# Nanobody substitutions at a strand and helix of an Aha1-like domain

The binder covered an N-terminal loop and strand of the target, together with the face of a neighbouring helix, a surface rich in acidic side chains. The target was an Actinomycetes protein containing an Activator of Hsp90 ATPase homologue 1/2-like C-terminal domain. All structures and effects were computed, not measured, with each outcome drawn from a comparison of predicted interfaces.

Target: MEPDTILEVERQFDVPRSVLFRAFTEPKALAQWFAPDGWHVVPESVELDPKLGGRLRHTKTRDDDPSRIWVVDGLYTEVFYPDVLVTKQRISGIPGIDPAKPVELRVEFTRLGHGKTLLRIVQGPYTSEAAQDYSDGWESILNHLQEYLDATQSVSS

Starting nanobody: QVQLVETGGGLVQAGGSLRLSCAASGSVSSILNIGWFRQAPGKEREFVATINWNKPIRYYADSVKGRFTISRDNGKNMVYLQMHSLKPEDTAIYYCAAKDIANTGGLLDMDYWGQGTQVTVSS

Numbering was sequential along each chain, with no antibody scheme. Initially, binder P56, R58, Y60 and D62 formed backbone hydrogen bonds with target E10, E8, I6 and D4, respectively, while CDR3 met the helix. Each design altered the binder of the running best and was compared with it.

## 1. R58N+L108N

R58N+L108N was predicted to diminish binding sharply, leaving no reliable pose. In CDR2, R58 had formed salt bridges with target E8 and E10; in CDR3, L108 had rested on target P3 and S128. Asparagine offered neither the charge nor the hydrophobic surface.

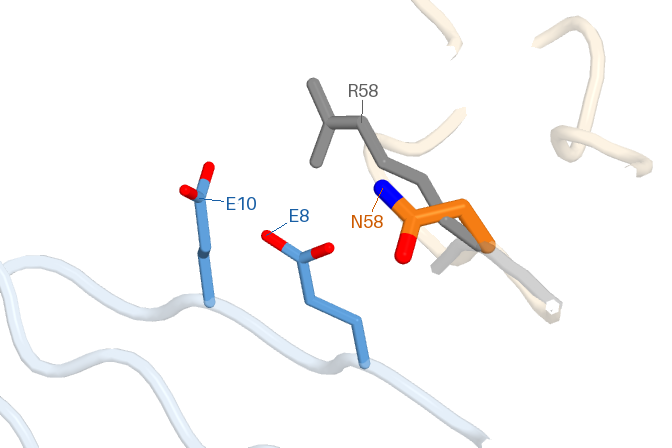
R58N overlaid on the earlier pose by target E8 and E10, with the old side chain gray, the new orange and target residues blue. Each close-up shows one of several predicted models, with close polar atoms joined by dashes; only those that persist from model to model count as bonds in the text.

## 2. I57L+R58G

Predicted binding fell steeply with I57L+R58G, and the binder could not be placed confidently. I57 had lain against target V9 and E139. Glycine removed the neighbouring charge and probably loosened the paired strand.

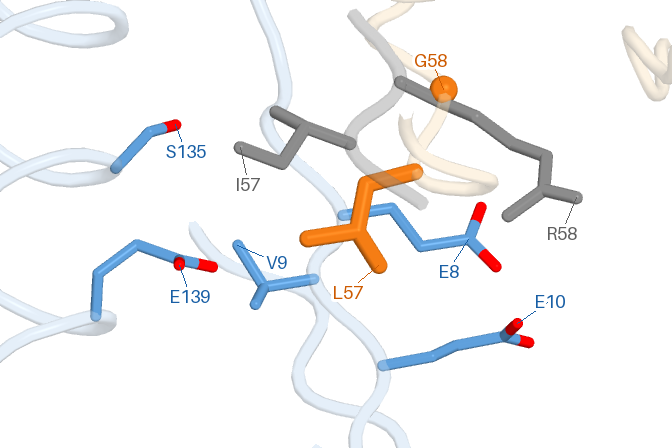
I57L+R58G overlaid on the earlier pose near target E8, V9, E10, S135 and E139.

## 3. P56N+T104S+L107I+D109F

P56N+T104S+L107I+D109F was predicted to diminish binding greatly, with no dependable pose. P56 had contacted target E10, and L107 target S128 and Q132. T104 and D109 had lacked steady contacts but may have shaped CDR3.

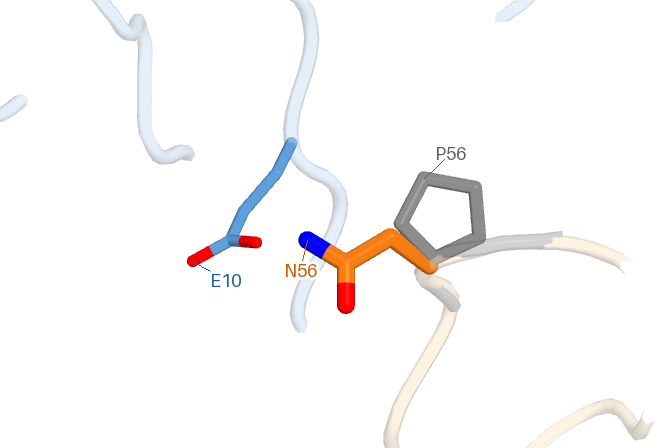
P56N overlaid on the earlier pose beside target E10.

## 4. N54Y+R58K+K99R+L107F

A large predicted loss followed N54Y+R58K+K99R+L107F, and the pose was uncertain. Of the replaced residues, only R58 and L107 had consistently touched the target. Lysine preserved the charge at 58, so either arginine's shape mattered or the accompanying substitutions did the damage.

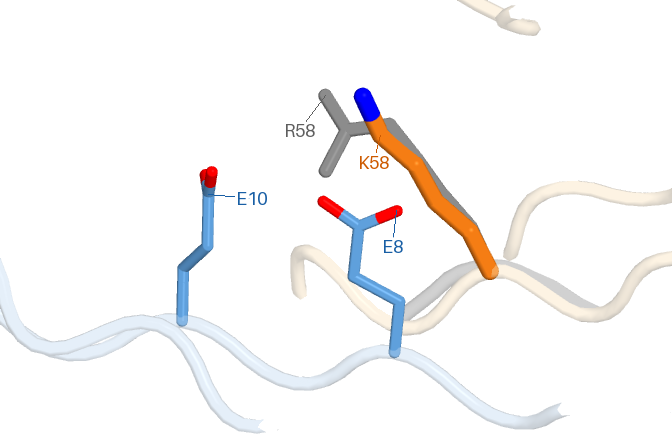
R58K overlaid on the earlier pose beside target E8 and E10.

## 5. Y59M+L108F

Y59M+L108F was predicted to boost binding and became the running best. In CDR2, M59 kept tyrosine's contacts with target T5, L7 and A131 but lost Q132 and S135, and F108 retained only target S128. These losses did not explain the gain, though a new salt bridge from binder K55 to target E139 may have helped.

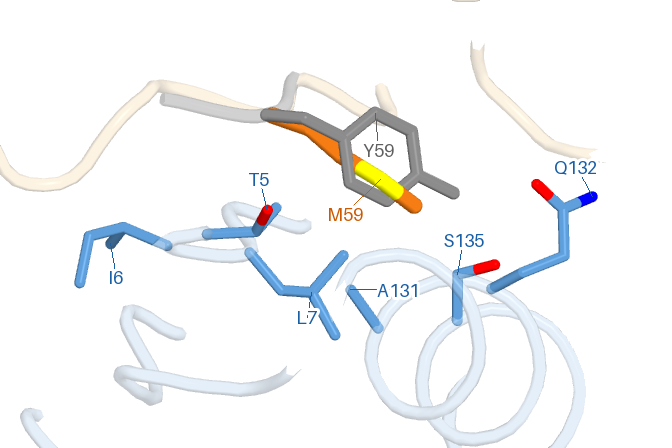
Y59M among target T5, I6, L7, A131, Q132 and S135.

## 6. L107D+F108G

With L107D+F108G, predicted binding diminished severely and no trustworthy pose emerged. Both original side chains had leaned on target S128. Replacing them with a carboxylate and a glycine presumably stripped CDR3 of its hydrophobic footing.

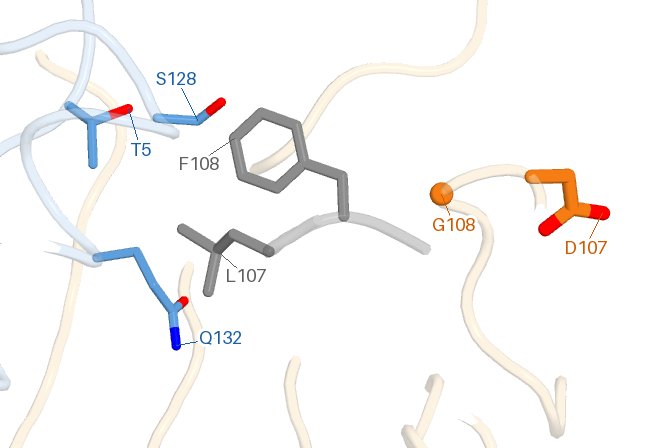
L107D+F108G overlaid on the earlier pose near target T5, S128 and Q132.

## 7. K55Y+P56H+R58Y+M59L

K55Y+P56H+R58Y+M59L was predicted to diminish binding markedly, again without a reliable pose. It removed the positive charges that had paired K55 with target E139 and R58 with target E10, a plausible cost on this acidic surface.

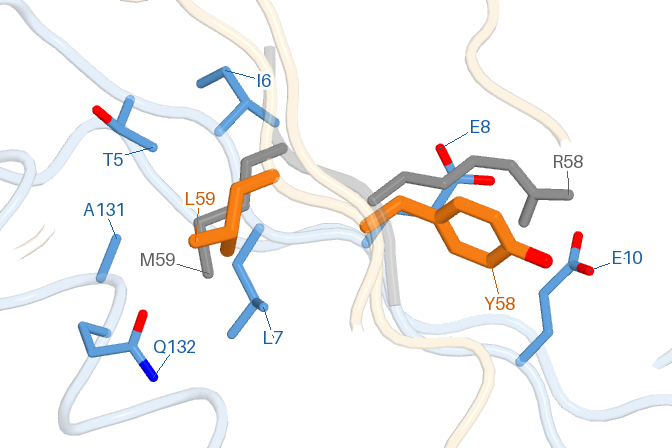
M59L+R58Y near target T5, I6, L7, E8, E10, A131 and Q132.

## 8. L32E+P56N+M59Y+G106K

L32E+P56N+M59Y+G106K gave a predicted boost and was carried forward. Y59 regained target Q132 and its hydrogen bond to target S135, while K106 in CDR3 gained a salt bridge to target E129, although the K55 bridge disappeared. N56 preserved the backbone bond to target E10, and E32 in CDR1 only grazed target Q132. No single substitution could be credited.

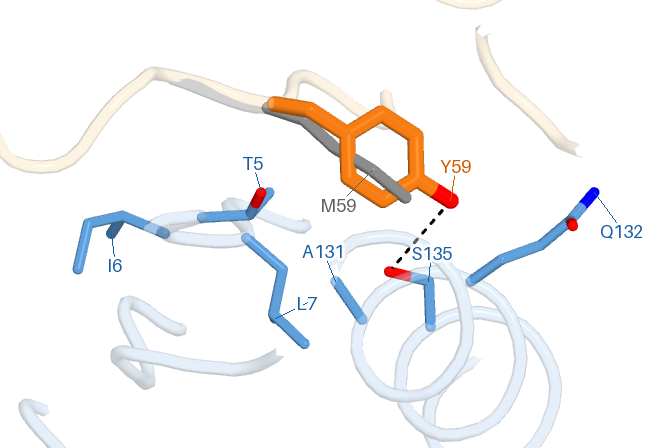
M59Y among target T5, I6, L7, A131, Q132 and S135.

## 9. N56D+Y59I

N56D+Y59I was predicted to diminish binding. D56 kept the backbone bond but placed a negative charge beside target E10. I59 held target T5, L7 and A131 while losing Q132 and S135. Methionine had tolerated that same loss, so reach alone seemed an incomplete explanation.

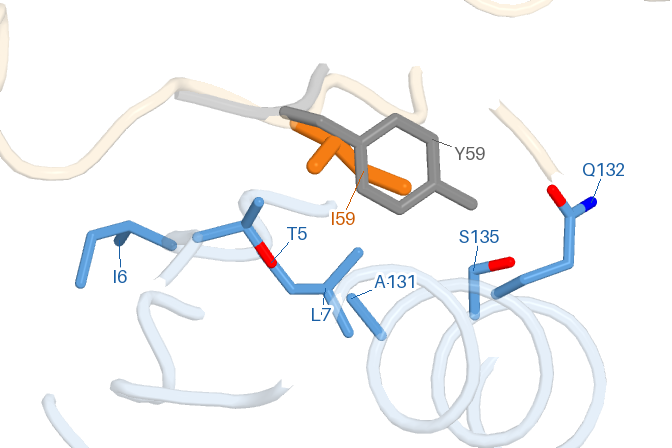
Y59I among target T5, I6, L7, A131, Q132 and S135.

## 10. N56P+F108W

Predicted binding declined with N56P+F108W. P56 contacted target E10 as asparagine had, and W108 kept target S128 while adding a hydrogen bond to target E2. The contacts did not account for the decline.

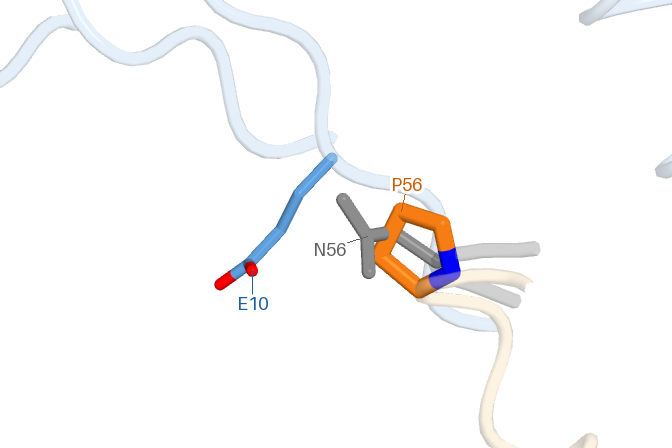
N56P beside target E10.

## 11. N56P+K106D

N56P+K106D was also predicted to diminish binding. P56 maintained its hold on target E10, but D106 forfeited the salt bridge to target E129 and merely brushed target S128 and Q132. Charge reversal was a likely cause, although proline, shared with design 10, could have contributed.

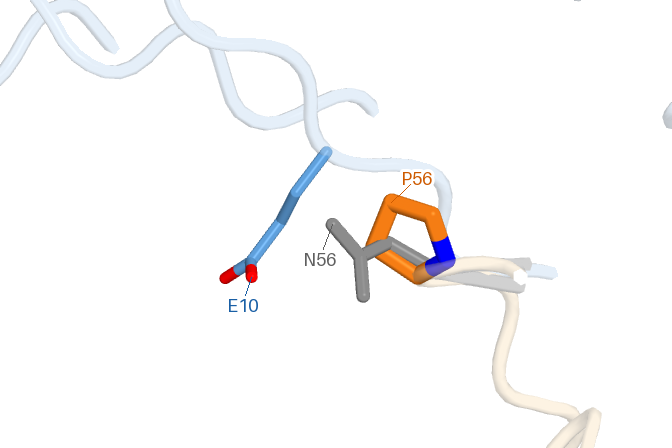
N56P next to target E10.

## 12. Y59F+F108L

Y59F+F108L was predicted to boost binding and became the running best. F59 spanned target T5, L7, A131, Q132 and S135 without tyrosine's hydrogen bond, suggesting that the hydroxyl was dispensable. L108 and binder F47 both recovered target P3, and the K106 salt bridge moved from target E129 to E2.

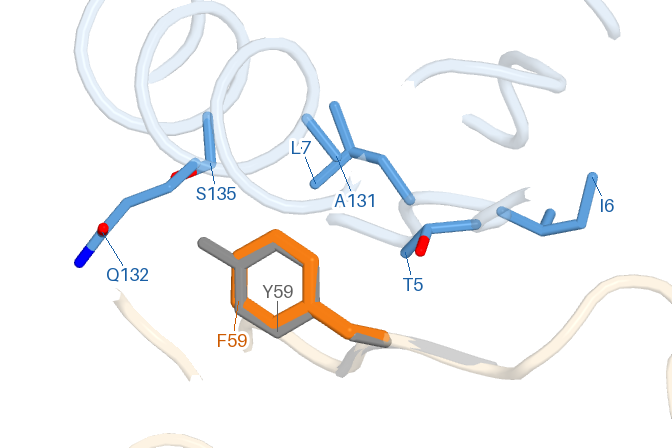
Y59F among target T5, I6, L7, A131, Q132 and S135.

## 13. F59I+L108D

A steep predicted drop accompanied F59I+L108D. I59 reached only target T5 and A131, and D108 made no lasting contact where leucine had covered target P3 and S128. Hydrophobic packing thus appeared to suffer at both sites, and framework K65 lost its salt bridge to target E104.

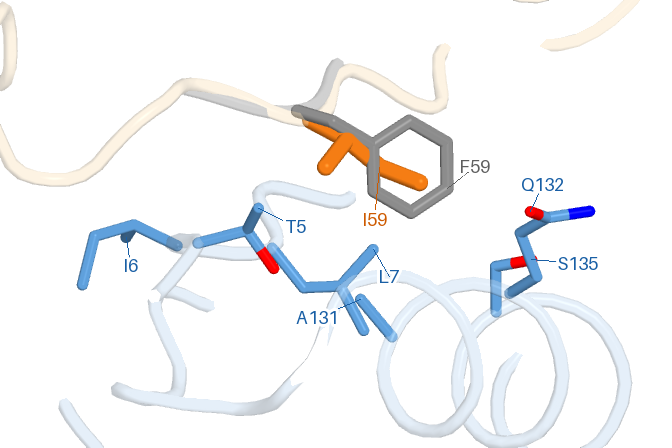
F59I among target T5, I6, L7, A131, Q132 and S135.

## 14. N56K+L107K

N56K+L107K was predicted to diminish binding heavily. K107 traded leucine's packing on target Q132 for hydrogen bonds to target Q132 and E129 and contact with S128. K56 lost the backbone bond to target E10 and scarcely met the strand. Added positive charge was apparently not enough, even on an acidic target.

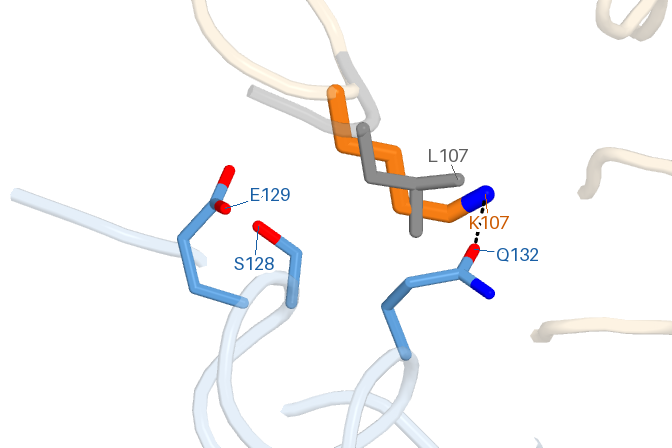
L107K near target S128, E129 and Q132.

## 15. F59Y+L107V

F59Y+L107V brought a large predicted loss. Y59 kept the ring's contacts and hydrogen-bonded to target Q132 and S135, V107 still touched Q132, and K106 lost its bridge to target E2. The contacts explained little, but tyrosine's earlier success cast suspicion on the shorter valine.

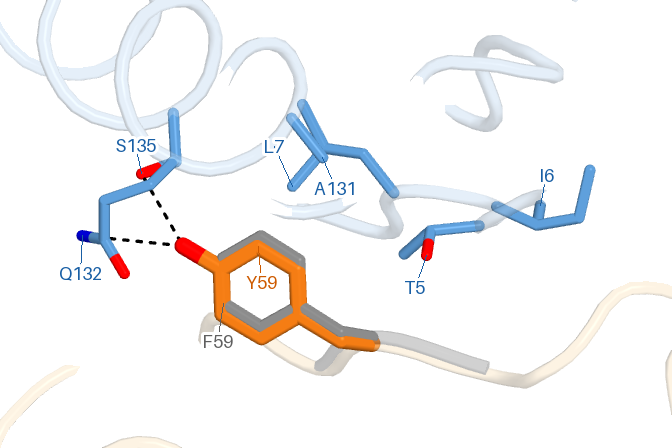
F59Y among target T5, I6, L7, A131, Q132 and S135.

## 16. N56F+I57L+F59W+L108I

N56F+I57L+F59W+L108I was predicted to diminish binding sharply. F56 retained target E10, but L57 lost target E139, W59 lost target Q132 despite a new hydrogen bond to the target A131 backbone, and I108 lost target S128. The altered shapes probably fitted the helix less well.

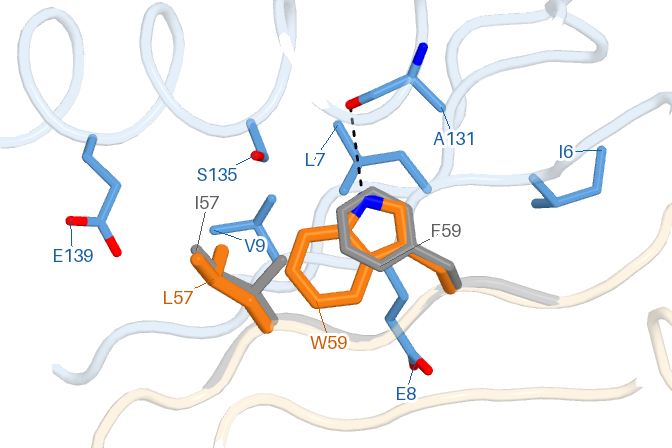
F59W+I57L near target I6, L7, E8, V9, A131, S135 and E139.

## 17. N56M+F59V

Predicted binding diminished greatly with N56M+F59V. M56 preserved the backbone bond to target E10, whereas V59 lost target L7, Q132 and S135, and binder F47 and L108 slipped off target P3. Valine was probably too small to fill the space between strand and helix.

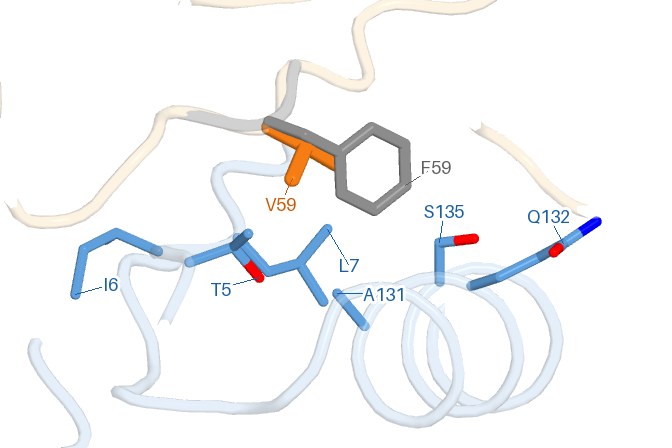
F59V among target T5, I6, L7, A131, Q132 and S135.

## What the predictions favored

Design 12 was the best overall, differing from the start by L32E+P56N+Y59F+G106K. It had a confidently modelled interface and was predicted to bind far better than the starting nanobody.

Final nanobody: QVQLVETGGGLVQAGGSLRLSCAASGSVSSIENIGWFRQAPGKEREFVATINWNKNIRFYADSVKGRFTISRDNGKNMVYLQMHSLKPEDTAIYYCAAKDIANTGKLLDMDYWGQGTQVTVSS

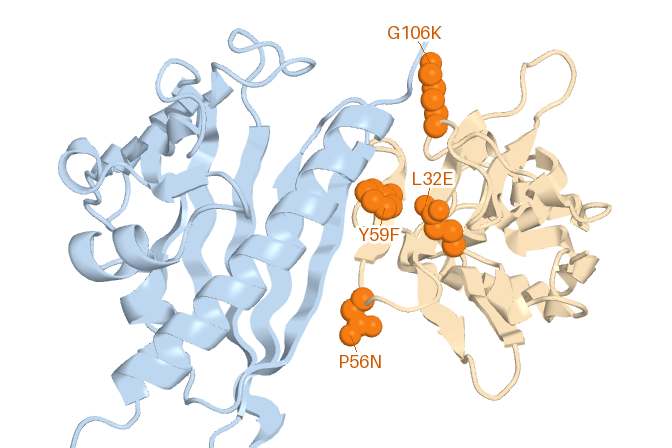
The whole final complex, with the target pale blue, the binder pale orange and side chains differing from the start as orange spheres.

The predictions favored a binder that paired its backbone with the target strand through positions 56, 58, 60 and 62, with asparagine at 56, isoleucine at 57 against target V9, and arginine at 58 facing target E8 and E10. Position 59 suited a hydrophobic side chain bridging strand and helix: phenylalanine in the best design, with tyrosine or methionine also accommodated. CDR3 did best with lysine at 106 near target E2 and E129, leucine at 107 on target Q132, and leucine or phenylalanine at 108 on target S128.

Because substitutions always came in groups, the cautions remained inferences. The predictions argued against replacing R58 or L107, placing isoleucine or valine at 59, putting a polar residue or glycine at 108, and introducing aspartate at 56 or 106 beside the target's glutamates.